The target is a DUF995 domain-containing protein from Pseudomonadota.

Target sequence: MVVLAQERVLPAGLEAQTARIVQILQQQAERYSAIGDAPKISIDELRFACVTDPSNQQAGYEGIWRNRRGDRCGSLTFNSDGSFYAEYDLFCPHPRDERWFVEMITAWGAGEKVHSEAKLIPRM

Starting nanobody, numbered sequentially along its chain: EVQLVESGGGVVQPGGSLRLSCAASGFLLSKYLTSWVRQAPGKGPEWVSYISSVRDTIRYADSVKGRFTISRDNSKNTLYLQMNSLRPEDTALYYCAKPGDFIFGGLKGLSSQGTLVTVSS

Co-folded model of the target and the binder:
């Protein structure tokens, strides 16, 4: 089943939800990056694989963004209970507060609900 | 069913060590930013450490940096906190958390019940 893990089709309901999550991640990346420096976060660049939780045998989906070097730079996981979690790396100085470095944007929720938070660390 | 179960707390002398564990079921720890949070008596929650899901980036609060080590064993779906050089101010209820616990409308406040660490002479 390795081919199925590399060929990704999300159920129709997850496509709309994925688009909403990606839109929110993009908005937050633009908010926490200098003008013109935000990454382009694209649904077309996600590569999904089915994942199984061995503790409960339920299936979900993990989508991965990779940069041009092949390194993971973001992920979006859907669980079988309808919840999701997304994380996208920024690693940039905060554009409006020099005390902070912005490490990543996170998003989570279920159904149409999306919450998001930037993770800030002190600038050293 | 999503569950987090902590263990490893106890009473220890200053300078001692403890290792906390957080066993997860119902979701994969490796797919979530997961963290340790503590709450001392009479104080609000204090973030201690996290490990991110994309790059496994590890961060510590300044108060514990150099003394505590977070780790994750994906084959056991378990998060750990190794606590060395413990001080009386480390006395607190320690719990692990993931972002999925916070759902629109505040469905859950905590994913775990916590484990008590007491550092005293």
């Amino acid at each position: 089943m390795v081919v199925l893990a590399q060929e990704r089709v999300l159920p129709a309901g997850l496509e709309a939800q994925t688009a909403r999550i990606v839109q929110i991640l993009q908005q937050q990346a633009e908010r926490y990056s200098a003008i013109g420096d935000a990454p382009k976060i694209s649904i077309d660049e996600l590569r999904f694989a089915c994942v199984t939780d061995p503790s409960n045998q339920q299936a979900g989906y993990e989508g991965i963004w990779r940069n041009r070097r092949g390194d993971r730079c973001g992920s979006l996981t859907f669980n079988s209970d309808g919840s999701f979690y997304a994380e996208y790396d920024l690693f940039c100085p905060h554009p409006r507060d020099e005390r902070w470095f912005v490490e990543m944007i996170t998003a989570w929720g279920a159904g149409e609900k999306v919450h998001s938070e930037a993770k800030l660390i002190p600038r050293m | 069913e999503v569950q987090l179960v902590e263990s490893g707390g106890g009473v220890v002398q200053p300078g001692g060590s403890l290792r906390l564990s957080c066993a997860a079921s119902g979701f994969l720890l490796s797919k979530y930013l997961t963290s340790w949070v503590r709450q001392a008596p009479g104080k609000g929650p204090e973030w201690v450490s996290y490990i991110s899901s994309v790059r496994d980036t590890i961060r510590y609060a300044d108060s514990v940096k150099g003394r505590f080590t977070i780790s994750r064993d994906n084959s056991k779906n378990t998060l750990y906190l190794q606590m060395n050089s413990l001080r009386p101010e480390d006395t607190a209820l320690y719990y692990c958390a993931k972002p999925g616990d916070f759902i629109f409308g505040g469905l859950k406040g905590l994913s775990s019940q916590g484990t008590l660490v007491t550092v005293s002479s």

Every structure and binding outcome here is computed, with no experimental measurement behind it.

Step 1 makes the swap K31→S in the nanobody. Predicted affinity is lower than at the start. K31 lies against target E62 and T77 and forms a salt bridge with E62, although it also sits near the positive charge of target R72. With serine, the nanobody has no reliable placement. Leaving E62 without a charged partner is a plausible cause. The starting design remains the running best.

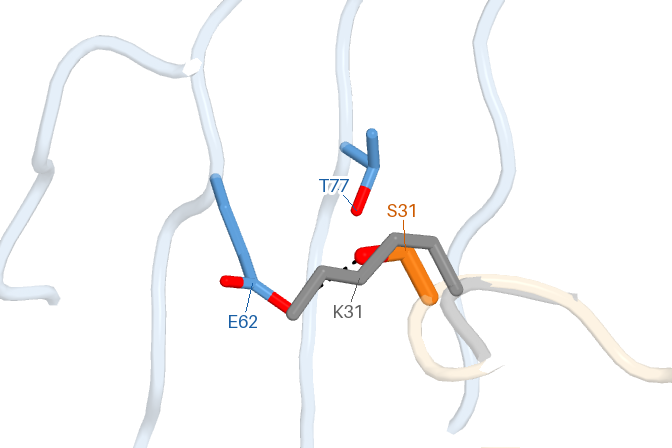
K31→S is shown with the old side chain in gray, the new one in orange, and target E62 and T77 in blue. These views use one predicted model apiece and draw its polar contacts as dashes; some don't hold up in repeat predictions, and the text doesn't count them.

Step 2 tries T57→E, which is predicted to weaken binding greatly. T57 rests against target E103, so glutamate here would bring one negative charge up to another. That repulsion is an inference, because the variant yields no trustworthy structure of the complex.

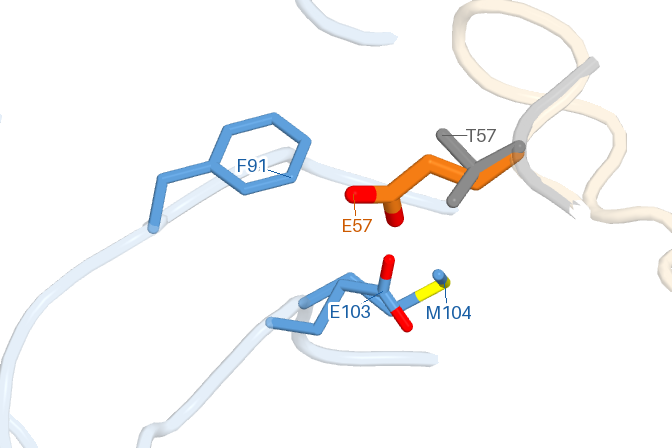
T57→E is laid onto the earlier pose, beside target F91, E103 and M104.

Step 3 combines S52→N and R55→K, and the predicted effect is strongly negative. S52 hydrogen-bonds to target E87 and touches M104, while R55 lies against target F91 and forms a salt bridge with D89. The new contacts are uncertain. Asparagine needs more room than serine, and lysine keeps the charge but lacks arginine's flat, hydrogen-bonding head. Either change could be responsible.

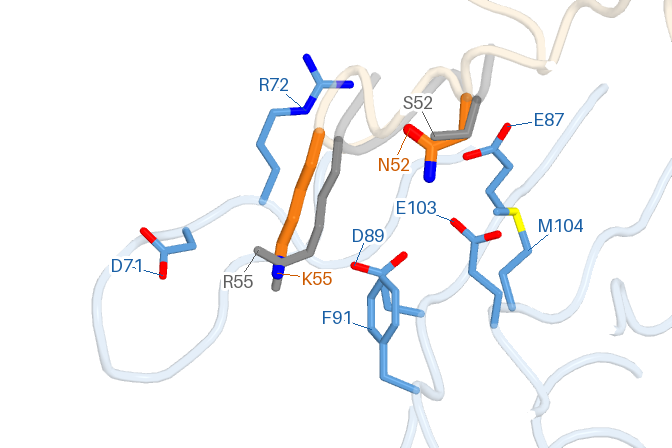
S52→N and R55→K appear among target residues including E87, D89, F91 and M104.

Step 4 makes K31→D, L33→M, T57→Y and F102→W together. This variant is expected to be a much weaker binder. In the running best, L33 only grazes target Y85, E87, M104 and K119, and binder F102 leans on target W108. No dependable arrangement emerges after the swaps. Aspartate at 31 is a natural suspect, since it replaces the partner of target E62 with a like charge, but the four effects cannot be separated.

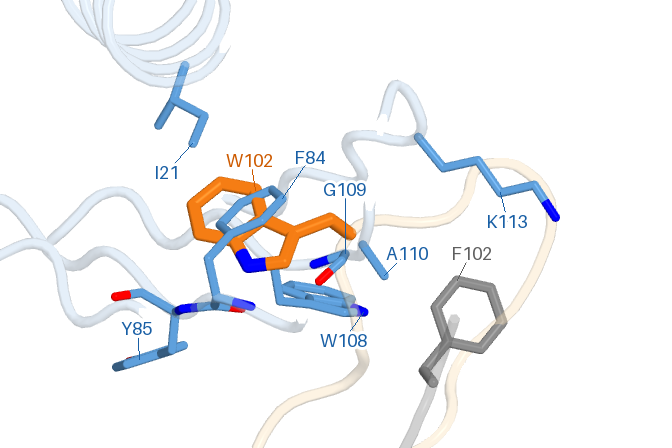
F102→W is overlaid on the earlier pose, with target residues including F84, Y85 and W108.

Step 5 pairs Y32→F with R55→Y. Predicted affinity is far lower. Phenylalanine lacks the hydroxyl that lets Y32 hydrogen-bond to target N79, and neutral tyrosine cannot replace the salt bridge from R55 to target D89. Both losses may matter, though the variant's position is too uncertain to show what forms in their place.

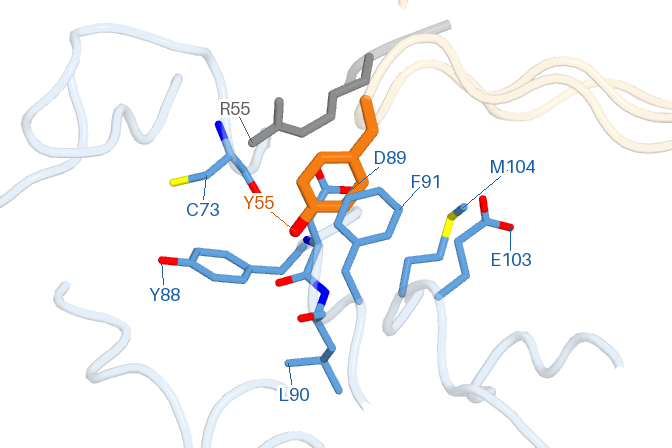
R55→Y is laid onto the earlier pose, near target D89, F91, E103 and M104.

Step 6 takes Y32→F alone, and this is predicted to weaken binding sharply. Phenylalanine could in principle still lie against target Y85 as Y32 does, yet no convincing complex results. The missing hydroxyl suggests that the hydrogen bond to target N79 helps hold the starting arrangement. This swap could account for step 5 by itself, leaving the effect of R55→Y unknown.

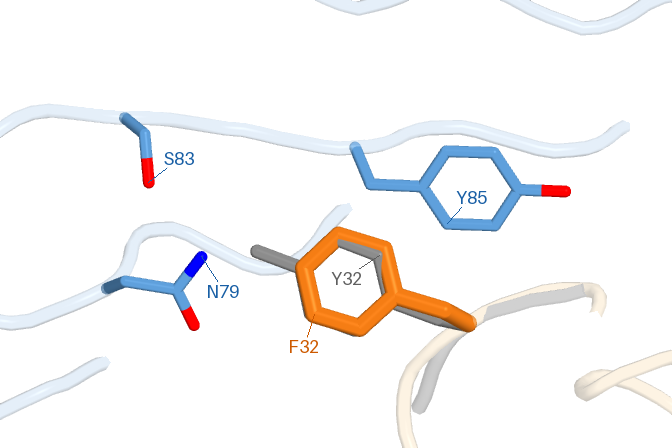
Y32→F is shown with target N79, S83 and Y85.

Step 7 introduces F27→N and K31→Q, with a large negative predicted effect. F27 has no lasting contact with the target, although an aromatic residue here often supports a nanobody's first binding loop. Glutamine keeps much of the length of K31 but has no charge for target E62. With no reliable structure for the variant, a disturbed loop and a lost salt bridge both remain possible explanations.

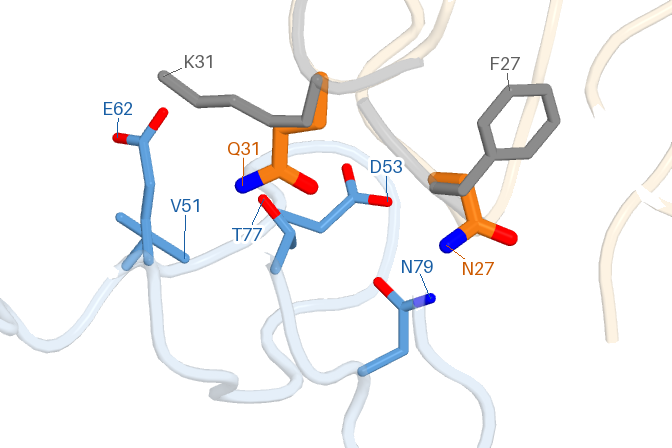
F27→N and K31→Q are overlaid on the earlier pose, with target V51, D53, E62, T77 and N79.

Step 8 takes T57→Y alone, and predicted affinity is higher. Tyrosine rests against target E103 just as threonine does, so the contacts do not clearly explain the gain. A broad, uncharged ring may cover this patch, which includes target F91 and M104, without the repulsion suspected for glutamate. The swap was also part of step 4, a reminder that a combination can hide a useful change. Y57 is carried forward in the new running best.

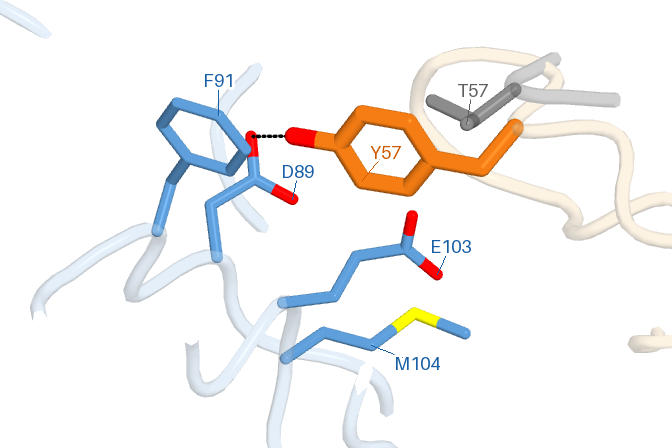
T57→Y is shown with target D89, F91, E103 and M104.

Step 9 combines L28→I and K108→S. The pair is predicted to strengthen binding. L28 only brushes target P54, whereas I28 settles against target V51, T52 and D53. Binder position 108 makes no persistent contact before or after, and the hydrogen bond from binder Y50 to target E103 is lost. A closer fit at 28 is the visible candidate, but neither swap is tested alone. Both join the running best.

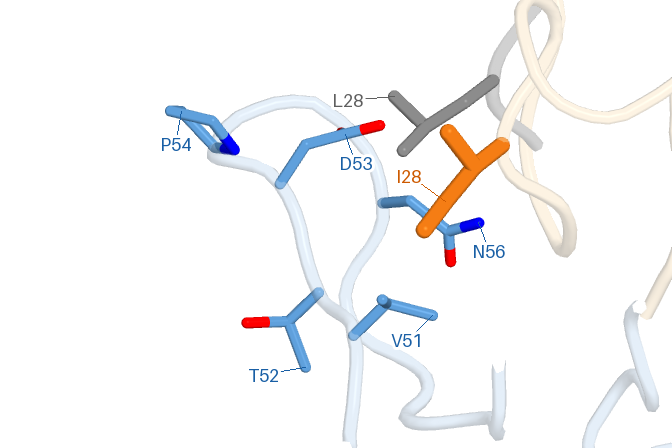
L28→I appears beside target V51, T52, D53, P54 and N56.

Step 10 tries R59→K with P99→Y, giving what is expected to be a far weaker binder. R59 forms a salt bridge with target E103 and touches I121, and P99 sits against the rings of target Y85 and W108. The variant cannot be placed with confidence. Lysine may reach the acid less well, while tyrosine may crowd the rings or loosen a loop that proline stiffens.

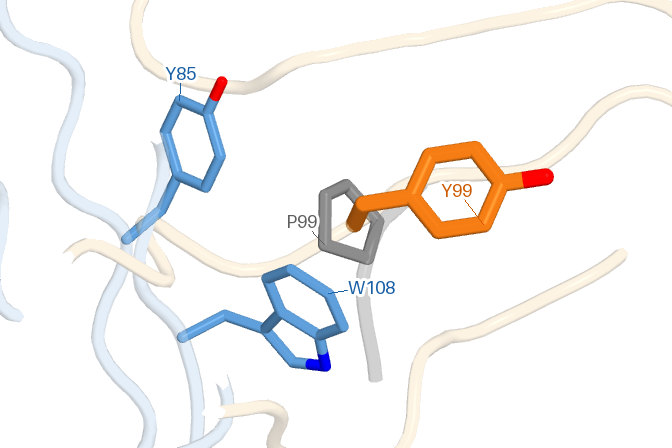
P99→Y is laid onto the earlier pose, next to target Y85 and W108.

Step 11 makes F27→P, K31→D, Y57→K and G100→D. Predicted affinity is much lower. In the running best, the backbones of F27 and G100 hydrogen-bond to target N56 and W108 respectively, and Y57 covers target F91, E103 and M104. Proline and aspartate could distort those backbone positions, lysine removes the ring at 57, and D31 would face the negative charge of target E62. No settled structure is available to distinguish these possibilities.

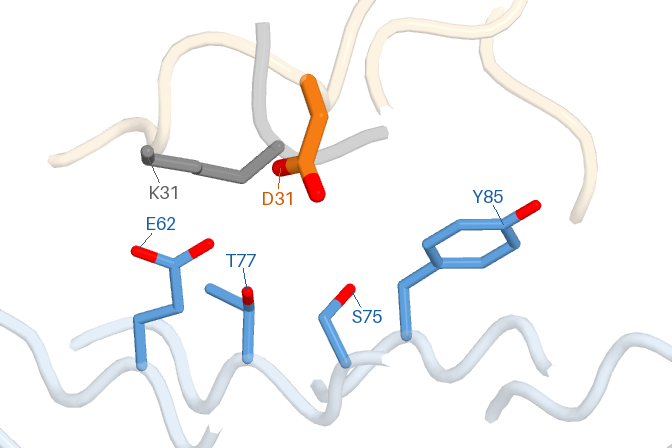
K31→D is overlaid on the earlier pose, with target E62, S75, T77 and Y85.

Step 12 is the single swap S30→R, and its predicted effect is strongly negative. S30 has no regular partner on the target, while the new arginine lands near target R72. Binder K31 is already close to that positive charge, so added repulsion is a likely cause. Target N79 gains a hydrogen bond from binder Y32 and loses one from the backbone of binder G26.

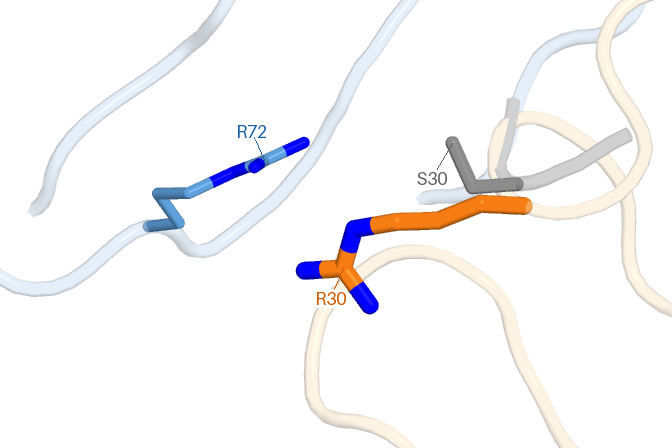
S30→R is shown with target R72.

Step 13 applies K31→S again, now to the running best from step 9. It is predicted to weaken binding greatly. As in step 1, the lysine's contacts with target E62 and T77 give way to an uncertain placement. Serine cannot supply the salt bridge, and apparently nothing else in this sequence takes it over.

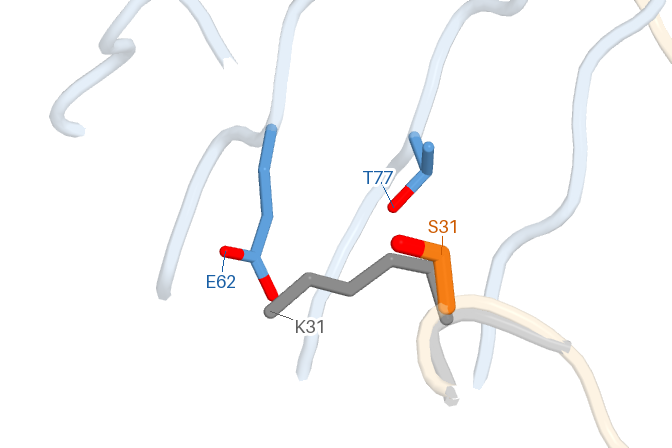
K31→S is laid onto the earlier pose, beside target E62 and T77.

Step 14 combines G26→H, S30→R, K31→S and G106→N. Predicted affinity is far higher. The nanobody shifts on the target, and R30 now makes the salt bridge with target E62. S31 hydrogen-bonds to target N79 and has a backbone hydrogen bond with T77. H26 and N106 make no steady contact, so the bond from position 26 to target N79 is gone. Elsewhere, binder L33 meets target M104, binder W47 meets target I121, and binder Y50 regains its hydrogen bond to target E103. Binder I28 leaves target V51 and D53, and binder S52 leaves target M104.

The swaps at 30 and 31, each unfavorable alone, seem to complement each other: serine frees target E62, and arginine takes it up. Contributions from H26 and N106 cannot be excluded. All four swaps enter the running best.

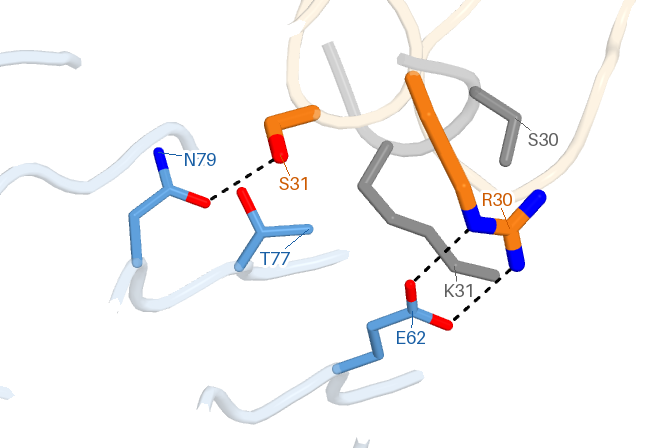
S30→R and K31→S are shown with target E62, T77 and N79.

Step 15 restores two starting residues with I28→L and R30→S. The result is expected to be a much weaker binder. The salt bridge to target E62 disappears and the nanobody moves again. Position 28 trades target N79 for V51 and P54, and H26 gains hydrogen bonds with target D53 and N56. Meanwhile S31 loses its bonds to target T77 and N79, and L33 parts from target M104. This fits the idea that S31 depends on a neighboring positive charge, although the swap at 28 may share the cost. Neither reversal is kept.

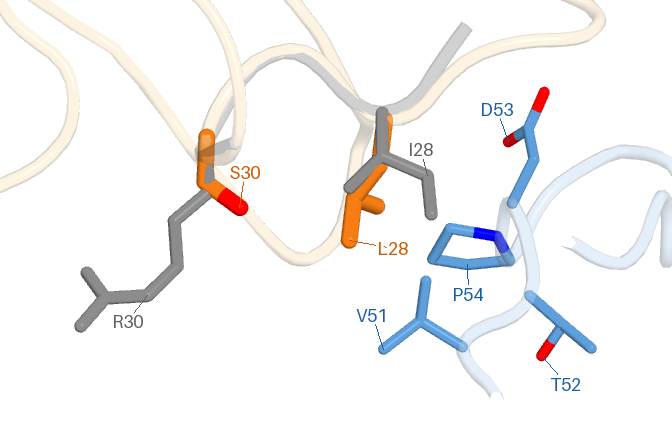
I28→L and R30→S are shown with the old binder laid onto the new pose, beside target V51, T52, D53 and P54.

The best design overall comes from step 14 and carries G26→H, L28→I, S30→R, K31→S, T57→Y, G106→N and K108→S. Its predicted affinity is far higher than that of the start, and its interface is modelled with confidence.

Final sequence: EVQLVESGGGVVQPGGSLRLSCAASHFILRSYLTSWVRQAPGKGPEWVSYISSVRDYIRYADSVKGRFTISRDNSKNTLYLQMNSLRPEDTALYYCAKPGDFIFGNLSGLSSQGTLVTVSS

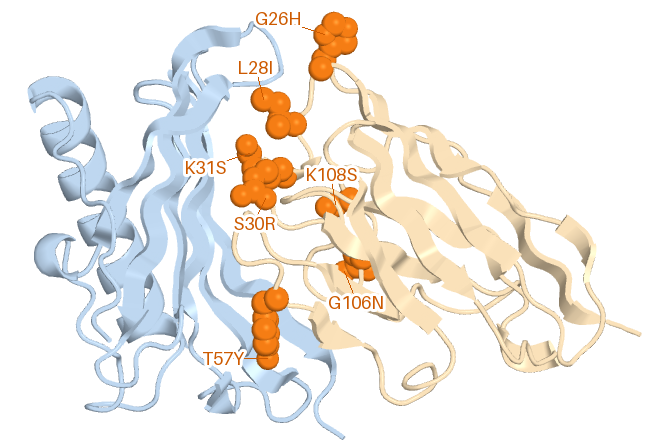
The whole final complex is shown with the target in pale blue, the binder in pale orange, and the side chains that differ from the start as orange spheres.

The predictions favor a binder that meets the acids on this target's strands with well-placed positive charges: R30 for target E62, R55 for target E87 and D89, and R59 for target E103. Polar residues add hydrogen bonds, from S31 to target T77 and N79, from S52 and S53 to target E87, and from Y50 to target E103. Rings and nonpolar side chains supply the packing. Y57 covers target F91, binder Y32, L33 and P99 gather around target Y85, P99 also meets target W108, and W47 meets target I121. Among these packing residues, only the tyrosines at 32 and 57 are supported by single swaps.

The predictions disfavor an acid at binder position 57, probably also at 31, and removal of the Y32 hydroxyl, at least in the starting arrangement. Near target E62 and R72, they favor one positive charge across binder positions 30 and 31 over two or none, with arginine followed by serine in the best design.